# Designing a nanobody against a Mesorhizobium DUF982 protein

The target, a DUF982 domain-containing protein: MQDKRFDMPVSVALGRSGNTIYKVERVAQAADVLLNRWPAVTGKSHVAARRACLAVLDGIKEASVARAAFVKAAADADILREDDYGRG

The starting binder, a nanobody: DVQLQASGGGSVQAGGSLRLSCVASQNIERLLVLGWYRQVPGSQRERVALIFGDITEYAGSVEGRFTISRDNAKNSIYLQMNNLKPEDSAVYYCRARNDKSYWGQGTQVTVSS

Here is the predicted structure of the unmutated complex.
Amino acid sequence: MQDKRFDMPVSVALGRSGNTIYKVERVAQAADVLLNRWPAVTGKSHVAARRACLAVLDGIKEASVARAAFVKAAADADILREDDYGRG
Amino acid sequence: DVQLQASGGGSVQAGGSLRLSCVASQNIERLLVLGWYRQVPGSQRERVALIFGDITEYAGSVEGRFTISRDNAKNSIYLQMNNLKPEDSAVYYCRARNDKSYWGQGTQVTVSS
Repeated sequence: MQDKRFDMPVSVALGRSGNTIYKVERVAQAADVLLNRWPAVTGKSHVAARRACLAVLDGIKEASVARAAFVKAAADADILREDDYGRG
Repeated sequence: DVQLQASGGGSVQAGGSLRLSCVASQNIERLLVLGWYRQVPGSQRERVALIFGDITEYAGSVEGRFTISRDNAKNSIYLQMNNLKPEDSAVYYCRARNDKSYWGQGTQVTVSS
């Protein structure tokens, strides 16, 4: 199975206090974050993001579909961090 | 790399049950998609069941009869097979995936009329 990568990373704030920034670059990494590192509160966009990642890993859809769904889920969970990319 | 060891196959009469087990060499919490496939000689492997987080999917021919589950503490994936039919006879393989795909060695299931 080919490594499925995002065309641009997505940065998310994780951890109990929200002070750990994860730079997500691959569909498998996004799936891991959704399944194992996500905040306790979930909703429809979280379910949609997990299904999109599965579809990409199965080779049915392009990585861009998973990226869009992941961004929406992260925004809905208020963990999306756009100002941290490139900060070094 | 992840190594998978499948077991639990055997011979049963139609209507019987078997429980397949697959033990992973690493923590299965890091393995994203877990599944069972089967293959009859001369055919391609077909997906029987998968589990991805709390999502499960089944082939139509086994839905309602087979149940996939996981036990993270034992690094194990299971397939409970009830009401077995001769058509279920095959070599059953467990699979785990993240960026890479890992396969077990297979376990033979034979269902007699």

The target site is mostly helical. Ala28, Ala31, Leu35, Leu54 and Leu57 offer nonpolar surface, as does Met1 in a loop, while Arg26, Asp32, Arg50, Arg51 and Asp58 supply charges. The nanobody meets it with its three binding loops, CDR1 to CDR3, and framework residue Arg47.

Every structure and outcome here is a computed prediction, not a measurement. All replacements are in the binder, and numbering is sequential along each chain rather than by an antibody scheme.

## Trial 1: Asp99Leu

In CDR3, Asp99 forms a salt bridge with target Arg26 but lies near the target's like-charged Asp3. Does leucine tend to improve or spoil predicted binding?

Prediction: It tends to spoil it. No reliable pose emerges, but losing the bridge may cost more than removing the repulsion gains. The starting design stays.

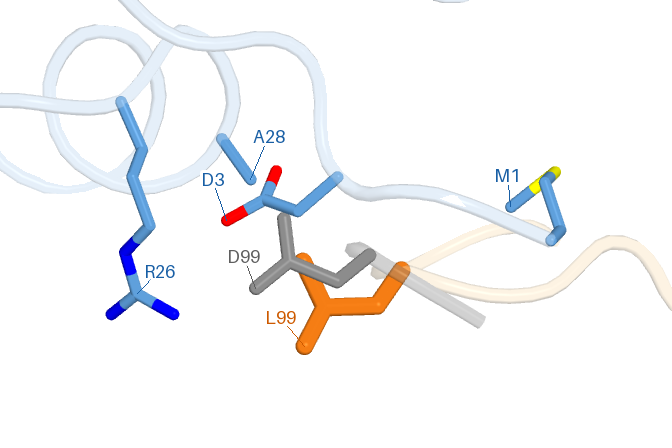
Asp99Leu, with the old side chain gray, the new one orange, and target Met1, Asp3, Arg26 and Ala28 blue. Dashes in these pictures mark polar contacts in a single prediction; the text follows the consensus of the predictions, so the two can differ.

## Trial 2: Leu32Met and Asn98Glu

CDR1's Leu32 rests against target Ala28, Ala31 and Asp32, while CDR3's Asn98 grazes target Ala28 and Leu57. If we keep only predicted improvements, does this pair qualify?

Prediction: It doesn't; modelled binding goes down. The pose is uncertain, and neither replacement can be singled out.

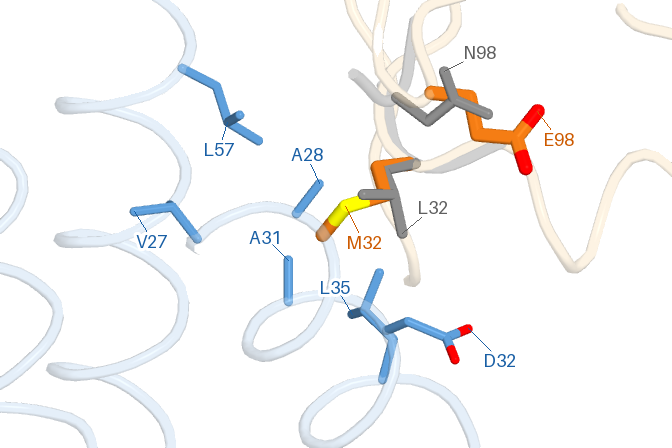
Leu32Met and Asn98Glu, laid onto the earlier pose near target Ala28, Ala31, Asp32 and Leu57.

## Trial 3: Phe52Leu

Phe52 in CDR2 covers target Ala31, Leu35, Arg50 and Leu54. How would you describe the impact of leucine here?

Prediction: Negligible, most likely, and the starting design stays. Leucine's contacts are unresolved, but the result suggests that an aromatic ring is dispensable.

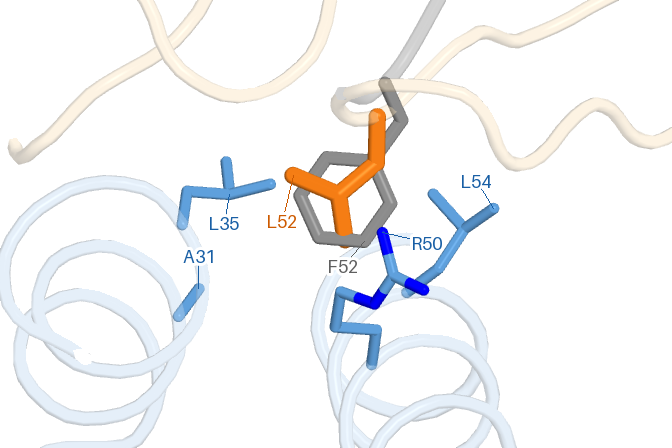
Phe52Leu among target Ala31, Leu35, Arg50 and Leu54.

## Trial 4: Gly53Tyr and Asp99Pro

CDR2's Gly53 just reaches target Leu35, and binder Asp99 pairs with target Arg26. After these replacements, does predicted binding go down?

Prediction: Yes, it does, with no dependable pose. Removing glycine and adding proline both restrict the backbone, which may distort the loops, and the lost charge may also matter.

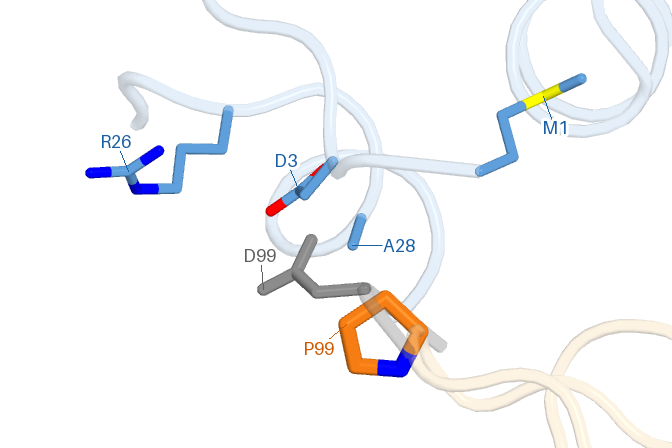
Asp99Pro near target Asp3, Arg26 and Ala28.

## Trial 5: Ile55Leu and Arg97Phe

CDR2's Ile55 leans on target Arg51. CDR3's Arg97 touches target Met1 and forms a salt bridge with target Asp58. Is this variant better, worse or the same as the running best?

Prediction: Far better, and both replacements carry forward. Phe97 lies against target Met1, Gln2 and Leu57, while Leu55 only brushes target Arg51 and Leu54. Binder Val33 gains contact with target Met1, and binder Asp99 loses both its salt bridge and its repulsion. Covering nonpolar surface with a ring plausibly outweighs the lost bridges, though neither replacement is tested alone.

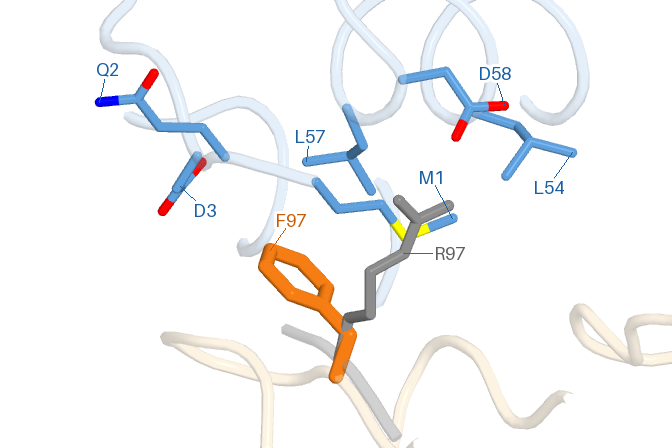
Arg97Phe beside target Met1, Gln2, Leu57 and Asp58.

## Trial 6: Leu32Ile and Phe97Leu

Binder Leu32 meets target Ala28, Ala31 and Asp32; binder Phe97 meets target Met1, Gln2 and Leu57. Is predicted binding worse or better with this pair?

Prediction: Far worse, and the complex cannot be placed reliably. Both positions remain nonpolar, so shape probably matters at one or both.

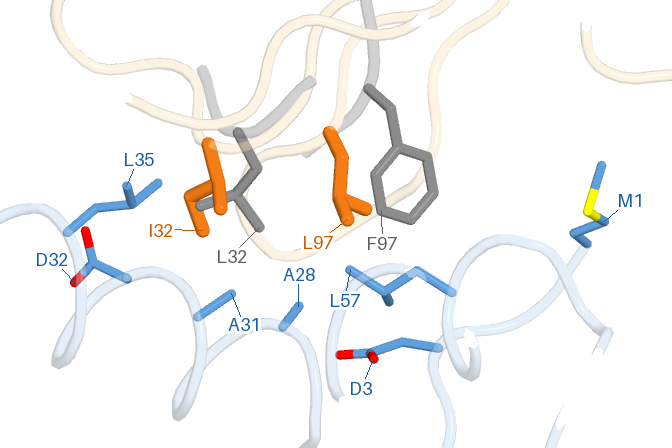
Leu32Ile and Phe97Leu near target Met1, Ala28, Asp32 and Leu57.

## Trial 7: Gly53His and Ser101Thr

Binder Gly53 skims target Leu35, and CDR3's Ser101 skims target Met1. Does enlarging both tend to improve or spoil modelled binding?

Prediction: It spoils it badly, leaving the pose unclear. Position 53 may need glycine's small size or flexibility, but threonine could also be responsible.

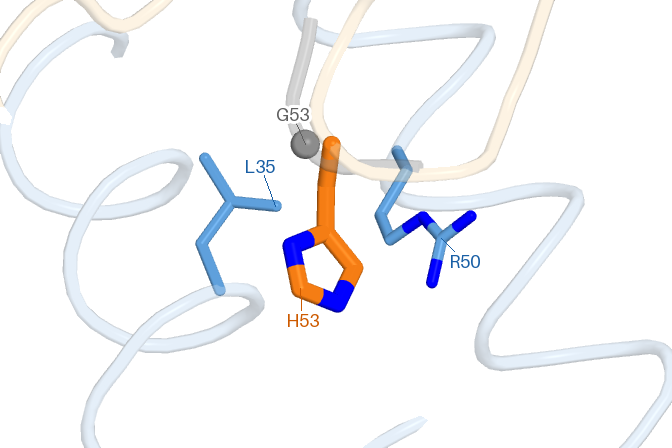
Gly53His beside target Leu35 and Arg50.

## Trial 8: Val33Phe

Val33 in CDR1 sits against target Met1. With a budget only for predicted gains, does phenylalanine qualify?

Prediction: It doesn't; computed binding falls steeply. The ring may be too bulky, though there is no trustworthy pose to confirm it.

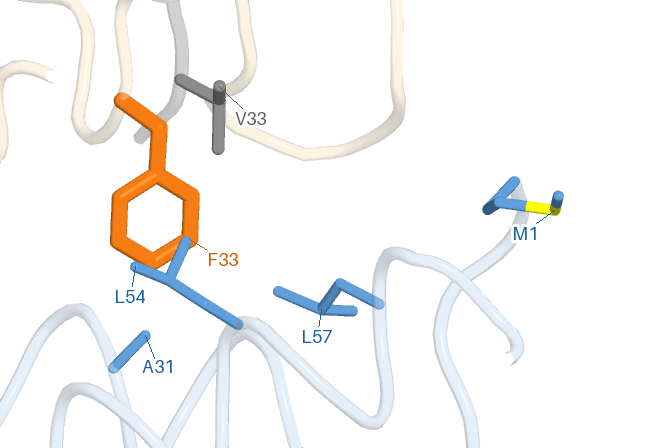
Val33Phe among target Met1, Ala31, Leu54 and Leu57.

## Trial 9: Val33Trp

Again we begin with Val33 against target Met1. What impact would you expect from tryptophan?

Prediction: Strongly negative, most likely. Its contacts are unknown, but two large rings faring so poorly suggest a tight space.

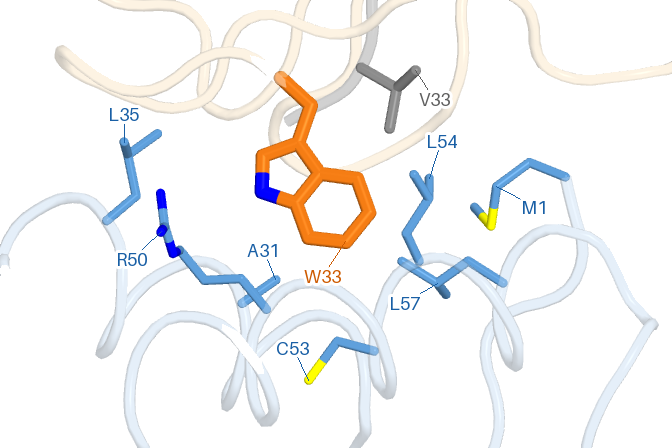
Val33Trp among target Met1, Leu35, Leu54 and Leu57.

## Trial 10: Phe52Met

Binder Phe52 still covers target Ala31, Leu35, Arg50 and Leu54. Does predicted binding go down with methionine?

Prediction: No, it rises sharply, giving a new running best. Met52 keeps the same partners. Binder Leu50 now reaches target Met1 and Asp58, and binder Leu55 reaches target Arg50, although binder Leu32 leaves target Asp32. A flexible, unbranched side chain may let its CDR2 neighbours settle closer.

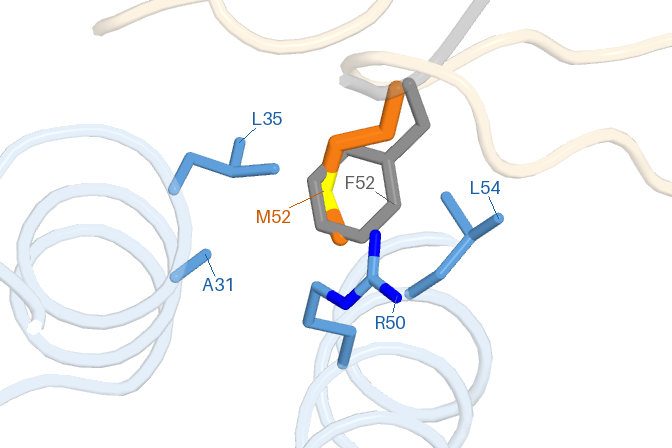
Phe52Met among target Ala31, Leu35, Arg50 and Leu54.

## Trial 11: Met52Lys and Arg95Leu

Binder Met52 occupies that same patch, and CDR3's Arg95 touches target Met1. Is this variant better, worse or the same?

Prediction: Far worse, with no settled pose. Lysine would bring positive charge to nonpolar surface beside target Arg50, a likely penalty, though Arg95Leu may contribute.

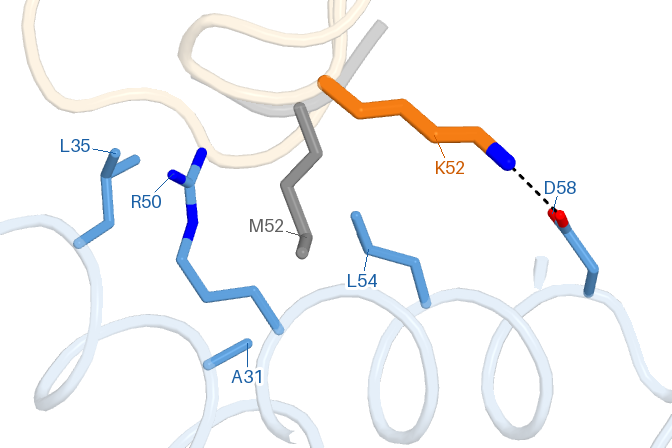
Met52Lys near target Leu35, Arg50 and Leu54.

## Trial 12: Leu32Phe and Ser101Val

Binder Leu32 rests on target Ala28 and Ala31, while binder Ser101 hardly reaches target Met1. Is modelled binding worse or better after these replacements?

Prediction: Far worse. A ring might crowd the target helix, but with paired replacements and an uncertain pose, the cause stays open.

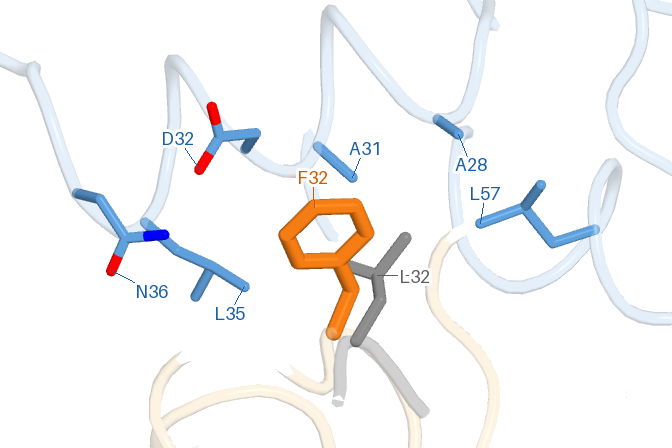
Leu32Phe near target Ala28, Ala31, Asp32 and Leu35.

## Trial 13: Leu50Gln and Glu57Pro

In CDR2, Leu50 contacts target Met1, Leu54 and Asp58. Binder Glu57 touches target Leu54 and forms a salt bridge with target Arg51. Does this pair improve or spoil predicted binding?

Prediction: It spoils it severely. Gln50 trades packing for a hydrogen bond to target Asp58, and Pro57 keeps only target Leu54. Binder Arg47 also loses its bridge to target Asp58. The hydrogen bond probably cannot repay these losses.

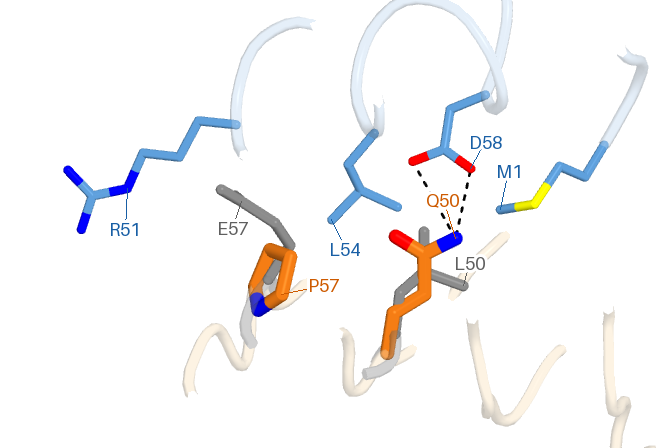
Leu50Gln and Glu57Pro beside target Met1, Arg51, Leu54 and Asp58.

## Trial 14: Arg95Lys and Asp99Tyr

Binder Arg95 touches target Met1, while binder Asp99 now has no stable partner. Does this pair qualify as a predicted improvement?

Prediction: It qualifies; modelled binding goes up, and both replacements join the running best. Lys95 stays on target Met1. Tyr99 lies across target Ala28, Gln29 and Asp32, hydrogen bonding to the last. Binder Arg30 gains a backbone hydrogen bond to target Asn36, while binder Leu32 and Met52 leave target Ala31. Tyrosine's ring and hydroxyl seem suited to this partly polar patch, though lysine may share the credit.

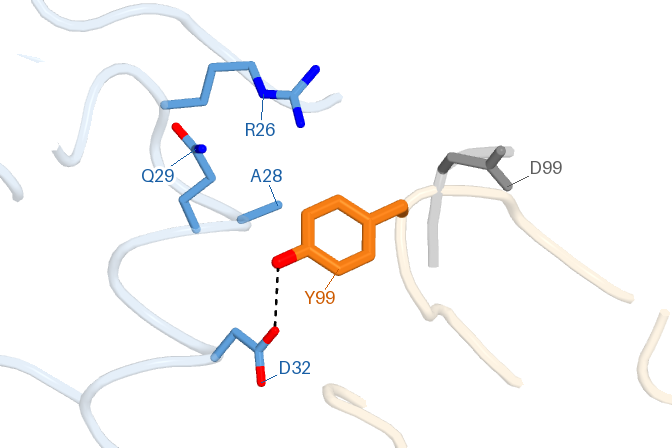
Asp99Tyr beside target Arg26, Ala28, Gln29 and Asp32.

## Trial 15: Leu32His and Met52Leu

Binder Leu32 now meets target Ala28 and Asp32; binder Met52 meets target Leu35, Arg50 and Leu54. How would you describe this pair's impact?

Prediction: Strongly negative, most likely. His32 hydrogen bonds to target Asp32 but leaves target Ala28, and binder Arg30 loses target Asn36. Leu52 retains methionine's partners. Lost CDR1 contacts may explain the drop, though leucine may also fit less well.

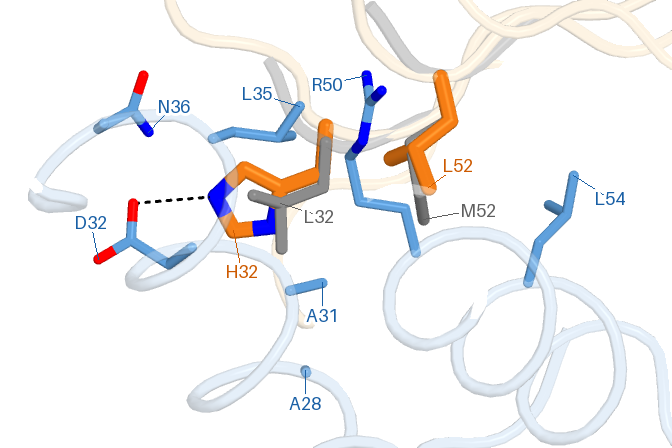
Leu32His and Met52Leu near target Ala28, Asp32, Leu35 and Leu54.

## Trial 16: Leu50Trp and Tyr99Leu

Binder Leu50 touches target Met1, Leu54 and Asp58; binder Tyr99 spans target Ala28, Gln29 and Asp32. Does predicted binding go down with this pair?

Prediction: Yes, steeply. Trp50 misses target Met1, Leu99 only grazes target Asp3 and Ala28, and binder Arg30 loses target Asn36. New hydrogen bonds elsewhere, to target Asp58 and Met1, apparently cannot compensate.

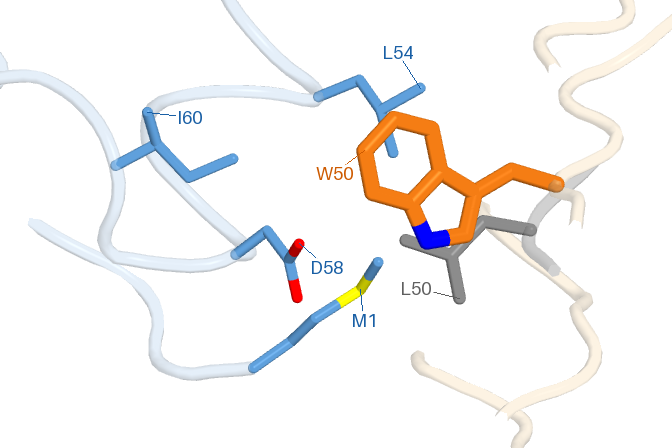
Leu50Trp beside target Met1, Leu54, Asp58 and Ile60.

## Trial 17: Leu32Tyr and Met52Leu

Binder Leu32 lies on target Ala28 and Asp32, and binder Met52 on target Leu35, Arg50 and Leu54. Is this variant better, worse or the same as the running best?

Prediction: Far worse, with no reliable pose. This fits a preference for leucine at 32, but losing methionine could matter too.

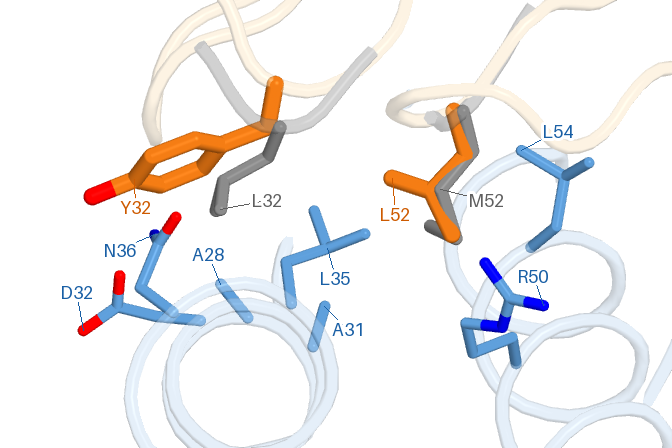
Leu32Tyr and Met52Leu near target Ala28, Asp32, Leu35 and Arg50.

## Trial 18: Val33Ser and Leu50Phe

Both binder residues contact target Met1 and Leu54, and the leucine also reaches target Asp58. Is computed binding worse or better with serine and phenylalanine?

Prediction: Far worse. Phe50 keeps only target Leu54, which Ser33 scarcely reaches, and binder Arg30 loses target Asn36. Reduced nonpolar packing around target Met1 is a likely cause.

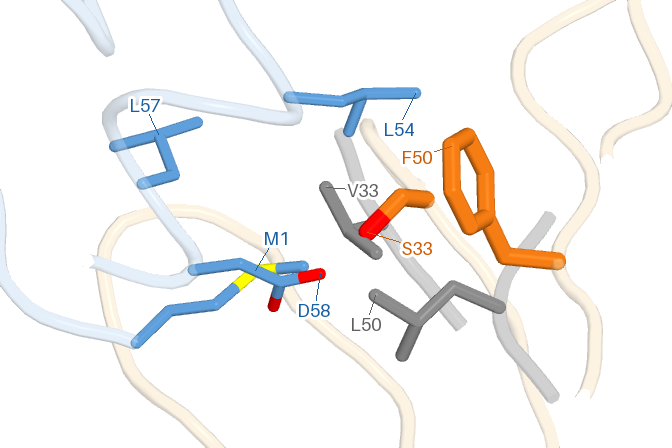
Val33Ser and Leu50Phe beside target Met1, Leu54, Leu57 and Asp58.

## Trial 19: Tyr99Val

Binder Tyr99 covers target Ala28 and Gln29 and hydrogen bonds to target Asp32. Does valine tend to improve or spoil predicted binding?

Prediction: It tends to spoil it. Val99 makes no lasting contact, and binder Arg30 again loses target Asn36. Because binder Lys95 remains, this supports a contribution from tyrosine itself, probably through its reach and hydroxyl.

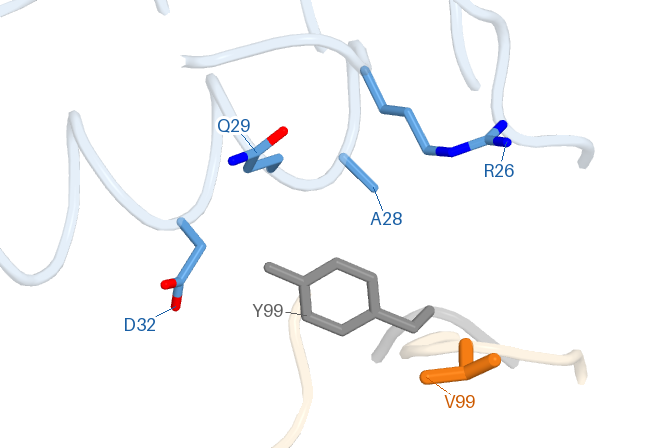
Tyr99Val near target Arg26, Ala28, Gln29 and Asp32.

## The resulting design

The overall best comes from trial 14. It carries Phe52Met, Ile55Leu, Arg95Lys, Arg97Phe and Asp99Tyr, has a confidently modelled interface, and is predicted to bind far better than the start.

Its sequence: DVQLQASGGGSVQAGGSLRLSCVASQNIERLLVLGWYRQVPGSQRERVALIMGDLTEYAGSVEGRFTISRDNAKNSIYLQMNNLKPEDSAVYYCKAFNYKSYWGQGTQVTVSS

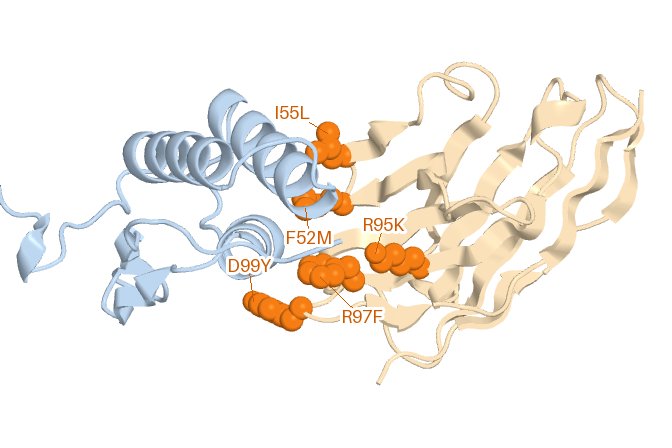
The whole complex, with the target pale blue, the binder pale orange and side chains that differ from the start as orange spheres.

## What this target wants

The predictions favor closely fitted nonpolar side chains: binder Val33 and Leu50 against target Met1 and Leu54, flexible Met52 over target Leu35 and Leu54, and binder Phe97 beside target Met1 and Leu57. Near target Ala28 and Asp32, they favor binder Leu32 and a hydrogen-bonding ring, Tyr99. Evidence is most direct at positions 33, 52 and 99, which are each tested alone.

The favored design also holds salt bridges from binder Arg47, Asp54 and Glu57 to target Asp58, Arg50 and Arg51, respectively.

The predictions discourage large rings at 33 and valine or leucine at 99. Paired trials caution, less decisively, against positive charge at 52, replacing binder Leu32, Leu50 or Gly53, and giving up nonpolar packing to gain a hydrogen bond.